# A Nanobody on the Helical Face of a MarR-Type Domain

The surface covered here is mostly helical, with a greasy centre and a charged rim. It belongs to an HTH marR-type domain-containing protein, and the binder is a nanobody. The structures and every judgement of binding are computed predictions, not measurements.

Target sequence: MVCFGVYSASHAFTQAYRRVLAPWKLTYPQYLVIVALGEQEPRSVKELGEELFLDSGTLSPLIRRLEARGVVSRSRSPHDERVVEVALTDDGRALRSELSVVGAEIARCTGLTEEKARMLLDVVHDLNRVMRTTDEAIAS

Starting binder sequence: QVQLQESGGGLVQAGGSLRLSCVASGRISSTDLMVWFRQAPGKERKFVAAISRGRTAYAESVKGRFTISRDNAKNTVHLQMNSLKPEDTAVYYCHSDGIGLFFSYWGKGTQVTVSS

This is the structural model for those sequences.
């Protein structure tokens, strides 16, 4: 029951993130955007969507809410004004750093060892890559 | 496995300076986020400063006084603390969120005491 195992695990992670992120009043997708920008900024909305598997219809309102909260800023690219770039503000970088404890809280809930977590990450990353490539090929 | 070791704490007069170091051993994840937290007696740990891939962040209370930097050759992060105030008195902890953002590594802490 590989598919059901993945489905049920995903639900368990979603519930855990809801609890752990509550003190910061962040949704899981908002947390992921903050983390992604912490790794590299500025980023275009398209680049964020590709990395996080989120379309612009989901991502743009989410970024607008983060901007209203003072966590990110949006600007036009100096190289192409049609491109909107997103970056952390000073407050956003501080928030990203405070959130560094979130992963450990989730890890505690799962009981995964570091070794098993690496193995799981490699497997699910490869699965996502293959399945998304297959979906794109079928749709065209 | 990552191990973190802080050093450079001590007693200093208000207005003085200290330089903290955090040496990481073992393999750190691709994020390379290193964070300084501090904990005053009877208080919760609070964010101080962070560095990741050349970007820095500071708590408002330390902006302009503290500078975080990284020495990649020695796998070491430094916190230069200038214009120290009694309110900066705390145990300072080095922290990394590790592999895949799933784990958390803490040093044992170094005491900083600022006398008036």
């Amino acid at each position: 029951m590989v598919c059901f195992g993945v489905y049920s695990a995903s639900h368990a992670f979603t519930q855990a993130y809801r609890r752990v992120l509550a003190p910061w009043k962040l949704t899981y997708p908002q947390y992921l955007v903050i983390v992604a920008l912490g790794e590299q900024e500025p980023r275009s909305v398209k680049e964020l969507g590709e990395e996080l598997f989120l379309d612009s219809g989901t991502l743009s309102p989410l970024i607008r809410r983060l901007e209203a909260r003072g966590v990110v800023s949006r600007s036009r690219s100096p190289h192409d004004e049609r491109v909107v770039e997103v970056a952390l503000t000073d407050d956003g970088r501080a928030l990203r750093s405070e959130l560094s404890v979130v992963g450990a809280e989730i890890a505690r809930c799962t009981g995964l060892t570091e070794e098993k977590a690496r193995m799981l990450l490699d497997v699910v990353h490869d699965l996502n890559r293959v399945m998304r490539t297959t979906d794109e090929a079928i749709a065209s | 496995q990552v191990q973190l070791q802080e050093s450079g704490g001590g007693l200093v007069q208000a207005g003085g300076s200290l330089r903290l170091s955090c040496v990481a051993s073992g393999r750190i994840s691709s994020t390379d986020l290193m964070v300084w937290f501090r904990q005053a007696p009877g208080k919760e740990r609070k964010f101080v400063a962070a560095i990741s891939r050349g970007r820095t962040a500071y708590a408002e209370s330390v902006k302009g006084r503290f500078t975080i930097s990284r020495d990649n050759a020695k796998n070491t992060v430094h916190l230069q603390m200038n214009s120290l105030k009694p309110e900066d008195t705390a145990v300072y902890y080095c922290h990394s969120d590790g592999i895949g953002l799933f784990f958390s590594y803490w040093g044992k802490g170094t005491q900083v005491t600022v006398s008036s």

Binder residues are numbered sequentially along the chain, not by an antibody scheme.

On the target, Val101, Ile106, Ala107, Leu112 and Ala117 offer hydrophobic surface. Around them lie charged residues: Glu39 and Glu41 on one side, Arg93 and Arg96 along a helix, Glu114 and Arg118 on another. The starting binder sets Phe102 and Phe103 of CDR3 against the greasy centre. Its framework residues Phe37, Phe47 and Trp106 add hydrophobic contact, while Arg55 in CDR2 pairs with Glu41 and Asp97 in CDR3 with Arg96. This design is the first incumbent.

## The centre of the interface

With Leu33 to Asn and Phe103 to His in place, the binder is predicted to underperform the incumbent by a wide margin. In the incumbent, Leu33 of CDR1 lightly touches Arg96, Ser97 and Ser100, while Phe103 of CDR3 packs against Ala107, Thr113, Glu114 and Ala117. The model cannot place either new side chain reliably. Both substitutions exchange a hydrophobic side chain for a polar one, a likely handicap, but the pair does not show which matters more. The incumbent stays.

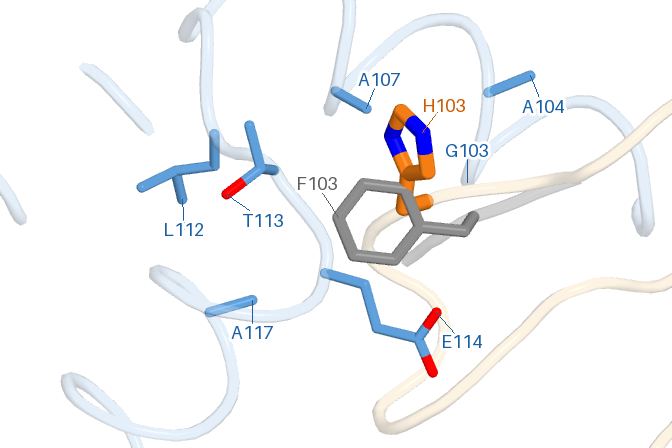
Phe103 to His, with the old side chain in gray, the new one in orange and target residues, including Ala107, Glu114 and Ala117, in blue. The close-ups each come from a single predicted structure, whose polar contacts are dashed; the text goes by what most predictions agree on, which may be fewer bonds.

All told, the Ser104 to Trp variant is predicted to bind the target far more weakly. Ser104, in CDR3, packs on the target's Ala104 in the incumbent; the tryptophan has no dependable modelled position. Its bulk is the probable difficulty, since it replaces one of the smallest side chains at a close contact. The starting design is kept.

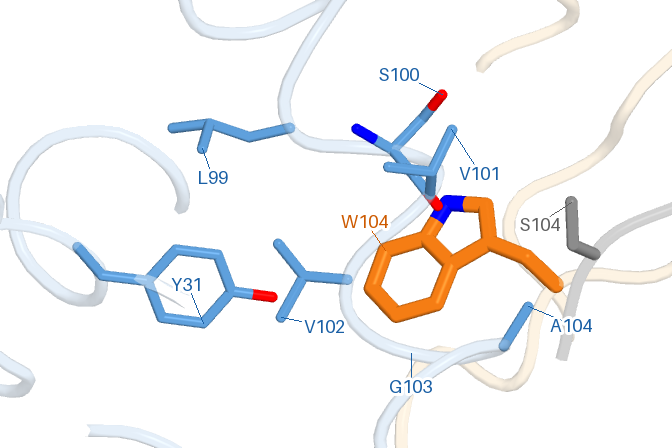
Ser104 to Trp in CDR3, shown with target residues Ser100, Val101 and Ala104.

Introducing Leu33 to Glu is predicted to lower binding to the target severely. This CDR1 position is now changed alone. Leucine's contacts with Arg96, Ser97 and Ser100 are light, and no trustworthy contacts can be assigned to the glutamate. Opposite charge near Arg96 might look attractive, yet it brings no predicted benefit; the loss of a hydrophobic side chain may weigh more. Leu33 remains in the incumbent.

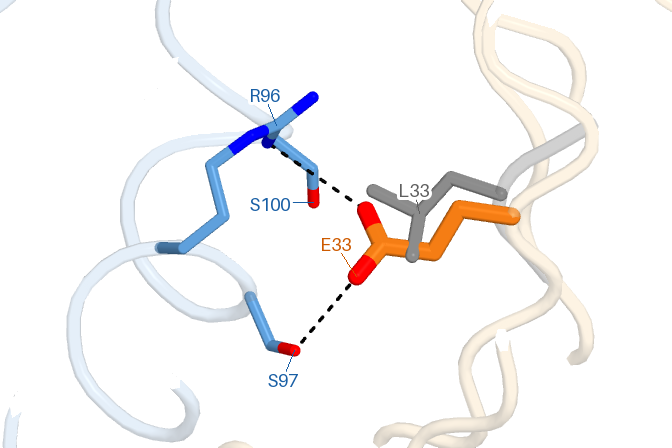
Leu33 to Glu in CDR1, beside target residues Arg96, Ser97 and Ser100.

With Thr31 to Tyr and Phe103 to Tyr in place, the binder is expected to fall far behind the incumbent. Thr31 of CDR1 packs on Glu39, and Phe103 of CDR3 on Ala107, Thr113, Glu114 and Ala117. Neither tyrosine settles into a pose that can be trusted. At position 103, the added hydroxyl may suit the partly hydrophobic surroundings poorly, but the substitution at 31 could equally be responsible. Neither is carried forward.

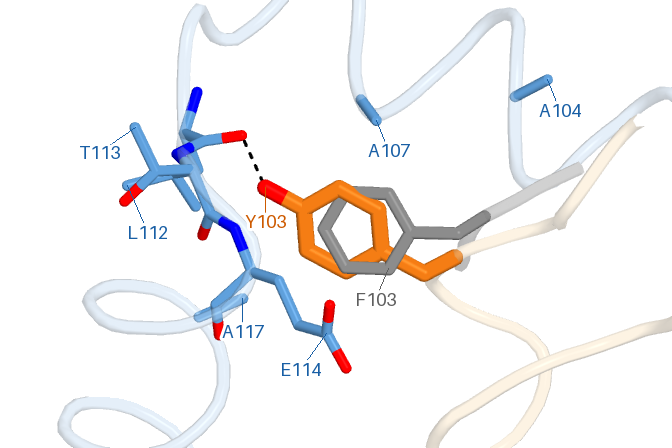
Phe103 to Tyr in CDR3, with target residues Ala107, Thr113, Glu114 and Ala117.

## The outer reach of CDR3

All told, the variant with Leu101 to Tyr and Tyr105 to His is predicted to bind the target more weakly, a plain loss. Both residues belong to CDR3: Leu101 packs on Val35, and Tyr105 hydrogen-bonds to Glu114. The replacements cannot be positioned with confidence, so the contacts do not explain the loss or divide it between them. The incumbent is unchanged.

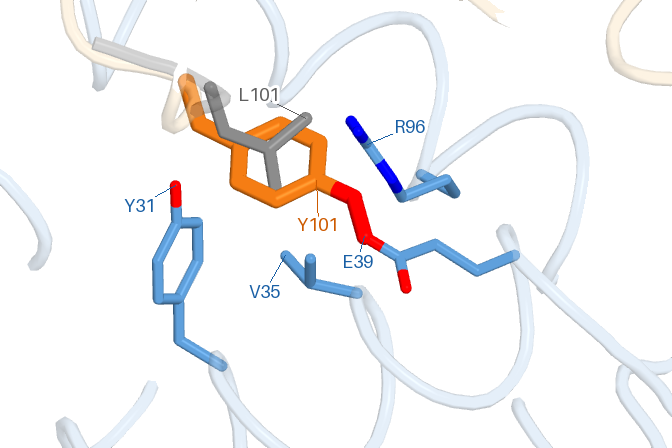
Leu101 to Tyr in CDR3, near target residues Val35, Glu39 and Arg96.

Introducing Ile28 to Thr and Leu101 to Arg is predicted to raise binding to the target clearly. Residue 28, in CDR1, has no steady target contact before or after. In CDR3, Leu101 packs on Val35, whereas Arg101 forms a salt bridge with Glu39, despite lying close to the like-charged Arg96. The binder's Arg53 also gains a salt bridge and a backbone hydrogen bond at Glu39, while Asp97 loses its contacts with Arg96 and Ser100. Opposite charge at Glu39 plausibly helps, though the pair leaves the credit unassigned. Both substitutions enter the new incumbent.

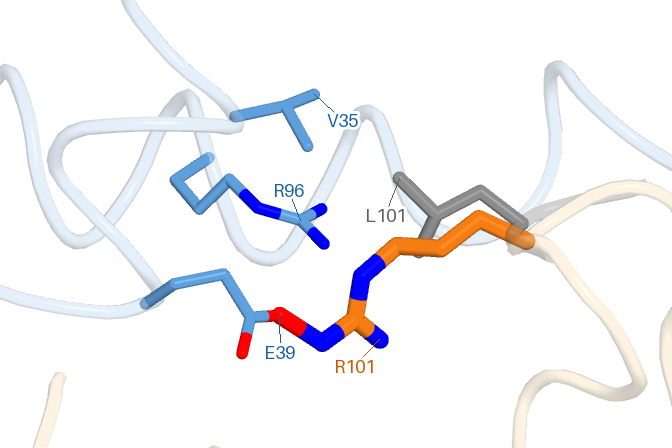
Leu101 to Arg in CDR3, with target residues Val35, Glu39 and Arg96.

With Phe102 to Ile in place, the binder is predicted to underperform the incumbent plainly. Phe102 of CDR3 spans Phe13, Ile106, Ala107, Leu112 and Ala117. Ile102 keeps only Ile106, although neighbouring Phe103 gains contact with Leu112. Isoleucine is hydrophobic too, so the likely shortfall is size: it lacks the broad aromatic ring that covers this patch. Phe102 is retained.

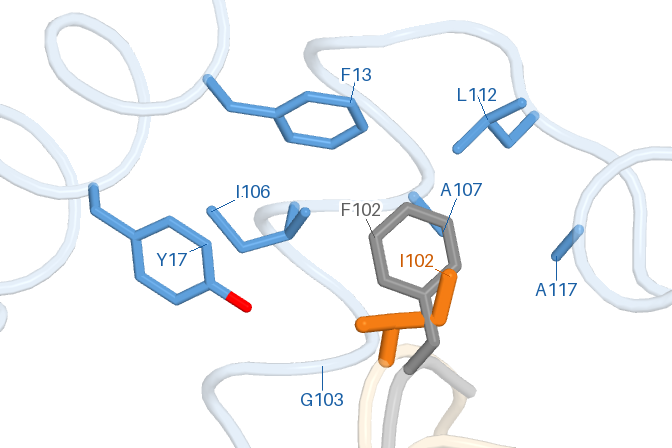
Phe102 to Ile in CDR3, with target residues Phe13, Ile106, Ala107, Leu112 and Ala117.

## CDR2 and its neighbours

All told, the variant with Ala50 to Asn and His95 to Gln is predicted to bind the target far more weakly. In CDR2, Ala50 barely meets Ser97, while Asn50 hydrogen-bonds to Ser97 and to the backbone of Arg93. In CDR3, Gln95 keeps a hydrogen bond to Ser100 but loses the packing His95 provides. Elsewhere, Phe37 leaves Val101 and Arg53 loses its salt bridge with Glu39. A larger side chain at 50 may disturb the fit, but the pair cannot settle that. The incumbent holds.

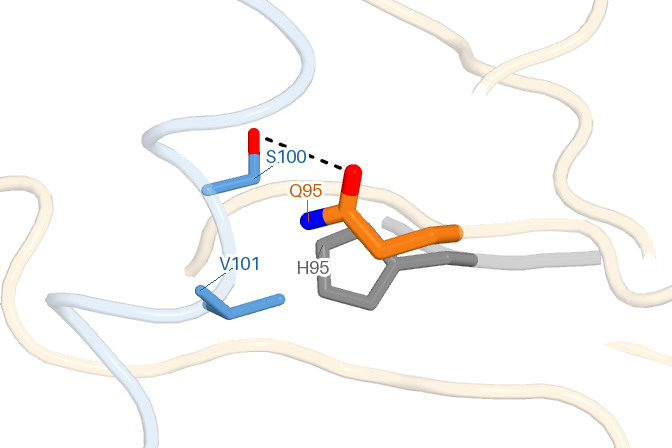
His95 to Gln in CDR3, beside target residues Ser100 and Val101.

Introducing Thr31 to Asn and Arg101 to Phe is predicted to leave binding to the target about the same. In the incumbent, Thr31 of CDR1 has no steady contact; Asn31 only grazes Glu39. In CDR3, Phe101 gives up arginine's salt bridge with Glu39 but packs on Val35 and Glu39. Hydrophobic contact may compensate for the missing charge, though an effect from residue 31 could be hidden in the balance. The incumbent keeps Thr31 and Arg101.

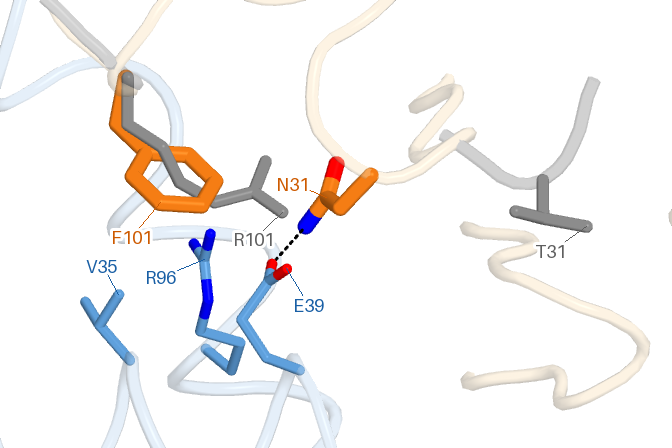
Thr31 to Asn and Arg101 to Phe, with target residues Val35, Glu39 and Arg96.

With Ala57 to Ile and Phe102 to Leu in place, the binder is predicted to do plainly worse than the incumbent. Residue 57, in CDR2, packs on Arg93 and Ala94 either way. In CDR3, Leu102 retains Ile106 and gains a backbone-to-backbone hydrogen bond with the target's Ala104, but loses phenylalanine's contacts with Phe13, Ala107, Leu112 and Ala117. Reduced hydrophobic coverage at 102 is a reasonable suspect, not an isolated cause. Neither substitution is adopted.

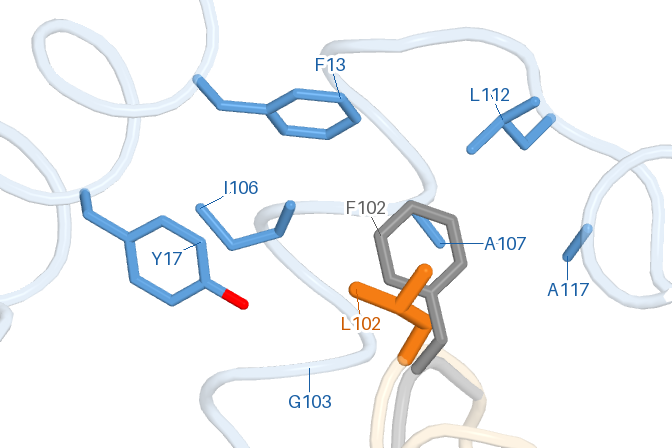
Phe102 to Leu in CDR3, with target residues Phe13, Ile106, Ala107, Leu112 and Ala117.

All told, the Tyr58 to Phe variant is predicted to bind the target more strongly, a clear gain. Residue 58 lies in CDR2 and barely touches Ala94 with either side chain. The substitution removes a hydroxyl that has no recorded partner on the target, but the contacts do not explain the improvement. Phe58 joins the incumbent.

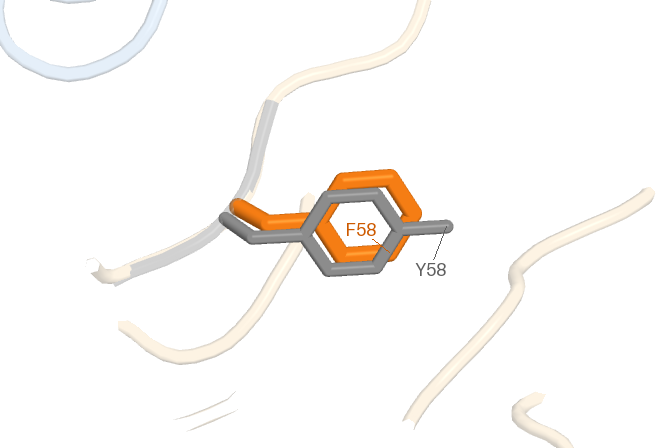
Tyr58 to Phe in CDR2, where no target residue lies close enough to be drawn.

Introducing Ala50 to Lys is predicted to lower binding to the target severely. Ala50 of CDR2 only brushes Ser97; Lys50 forms a salt bridge with Glu41 and hydrogen bonds to the backbone of Leu37 and Gly38. Yet the whole pose shifts, and Phe37 loses Val101 while Phe47 loses Ala94 and Ser97. The long side chain probably cannot be accommodated without disturbing these hydrophobic contacts. Ala50 is kept.

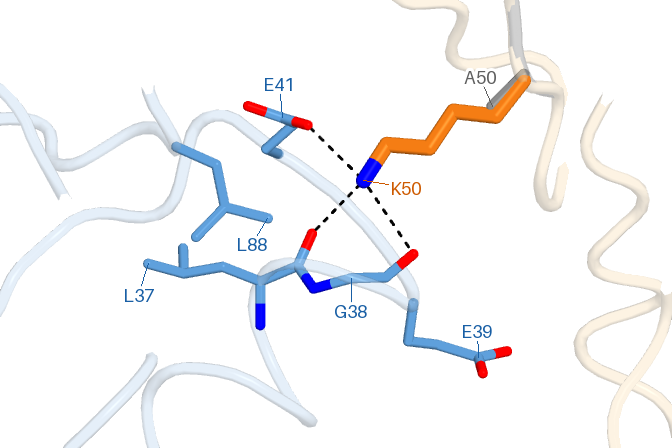
Ala50 to Lys in CDR2, with the old binder laid onto the new pose near target residues Gly38, Glu39 and Glu41.

## The loops against the helices

With Arg101 to Pro in place, the binder is expected to trail the incumbent by a wide margin. Arg101 of CDR3 pairs with Glu39. Pro101 instead packs on Val35 and makes a backbone-to-backbone hydrogen bond with Gly103. Arg53 also loses its salt bridge with Glu39, Phe102 loses Phe13 and Phe103 loses Ala107. Reach may be the issue: proline is short, whereas both arginine and the phenylalanine tried earlier contact Glu39. Arg101 stays.

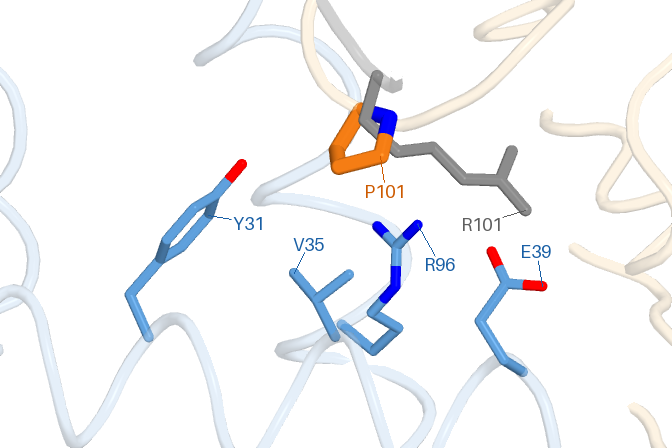
Arg101 to Pro in CDR3, with target residues Val35, Glu39 and Arg96.

All told, the Ser104 to Asp variant is predicted to bind the target about as well as the incumbent. Ser104 of CDR3 lightly touches Ser100, Val101 and Ala104; Asp104 packs on Ala104. Aspartate is still fairly small, which may be why it is tolerated where tryptophan is not. Without a clear advantage, it is not carried forward.

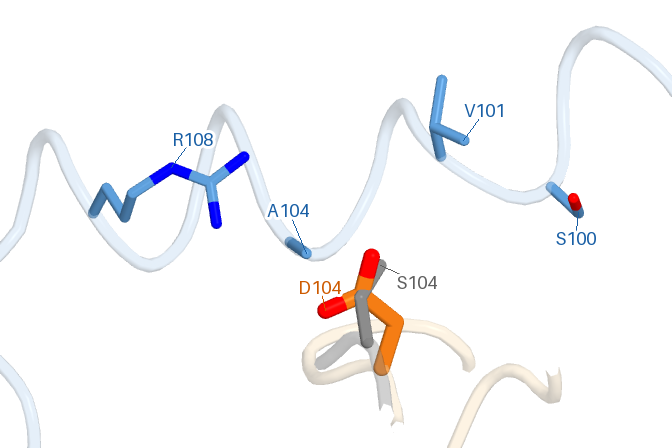
Ser104 to Asp in CDR3, near target residues Ser100, Val101 and Ala104.

Introducing Val35 to Tyr is predicted to lower binding to the target sharply. Val35 of CDR1 has light contact with Ser97 and Ser100, and the tyrosine's placement is too uncertain to interpret. A much larger side chain may simply lack room here. The binder's Val35 remains.

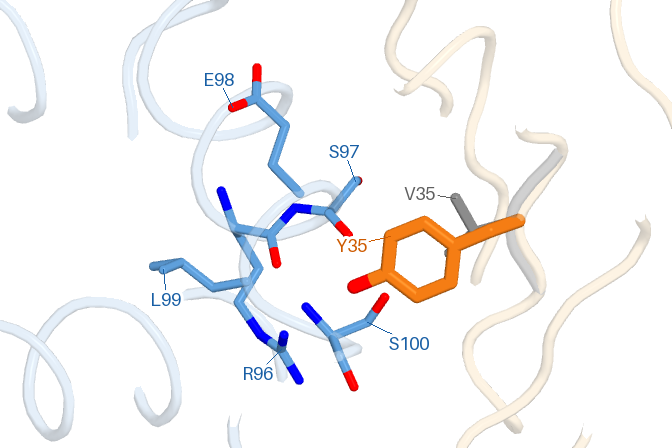
Val35 to Tyr in CDR1, with the variant laid onto the earlier pose beside target residues Ser97 and Ser100.

With Ala50 to Arg in place, the binder is predicted to fall far short of the incumbent. The starting contact is again alanine's light touch on Ser97 from CDR2, and no reliable arrangement emerges for arginine. Excess size is the likeliest objection, in keeping with the lysine result. Ala50 is retained.

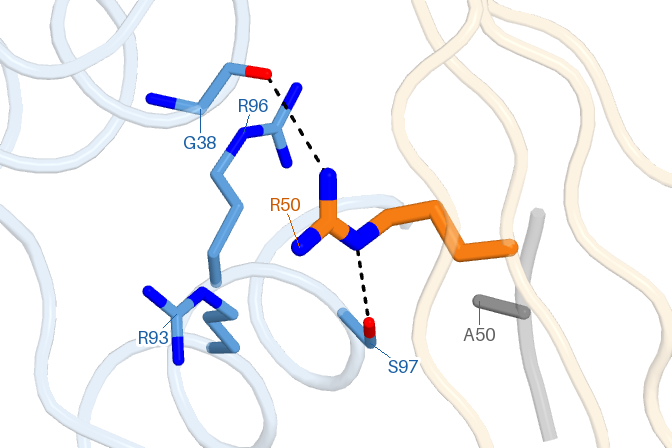
Ala50 to Arg in CDR2, with target residues Gly38, Arg93, Arg96 and Ser97.

All told, the Ser52 to His variant is predicted to bind the target more strongly, by a clear step. Ser52 of CDR2 barely reaches Gly38. His52 packs on Gly38 and Glu39 and hydrogen-bonds to both Glu39 and the backbone of Gly38. A larger polar side chain plausibly helps by supplying contacts serine does not make. His52 becomes part of the incumbent.

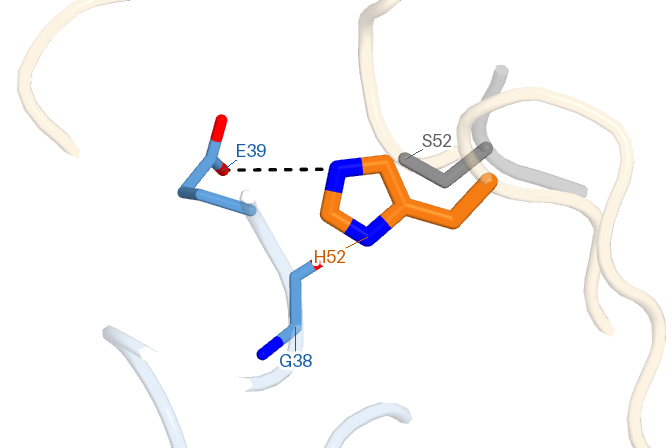
Ser52 to His in CDR2, with target residues Gly38 and Glu39.

## The finished complex

The last incumbent is the overall best, and is predicted to bind far more strongly than the starting design. It carries Ile28 to Thr, Ser52 to His, Tyr58 to Phe and Leu101 to Arg. Its interface is modelled with confidence: His52, Arg53 and Arg101 gather around Glu39, and Asp97 again pairs with Arg96.

Final binder sequence: QVQLQESGGGLVQAGGSLRLSCVASGRTSSTDLMVWFRQAPGKERKFVAAIHRGRTAFAESVKGRFTISRDNAKNTVHLQMNSLKPEDTAVYYCHSDGIGRFFSYWGKGTQVTVSS

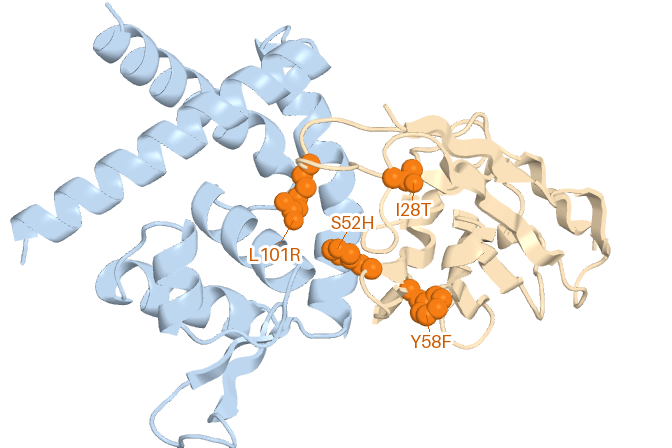
The whole final complex, with the target pale blue, the binder pale orange and side chains that differ from the start as orange spheres.

## What this target wants from a binder

The predictions favor a broad aromatic side chain at binder position 102, over Phe13, Ile106, Ala107, Leu112 and Ala117. Isoleucine alone is predicted to be weaker, and leucine is too, though only in a pair. Phe103 also looks worth keeping beside Ala107 and Ala117, but its polar replacements were never tested alone.

Around Glu39, the predictions favor side chains that reach it: histidine at 52 and arginine at 101. Phenylalanine at 101 appears tolerated in a pair, so positive charge may not be essential there; proline is disfavored.

Small side chains suit positions 50 and 35. Lysine or arginine at 50 is predicted to be costly even when lysine gains polar contacts, and tyrosine at 35 fares badly. Position 104 accepts serine or aspartate but not tryptophan. Leucine is favored over glutamate at 33, and phenylalanine over tyrosine at 58, the latter for no visible reason.

The broader lesson is to preserve the hydrophobic centre while adding polar contacts at the rim. A new hydrogen bond or salt bridge is not expected to pay if it displaces Phe37 and Phe47 from the helix they cover.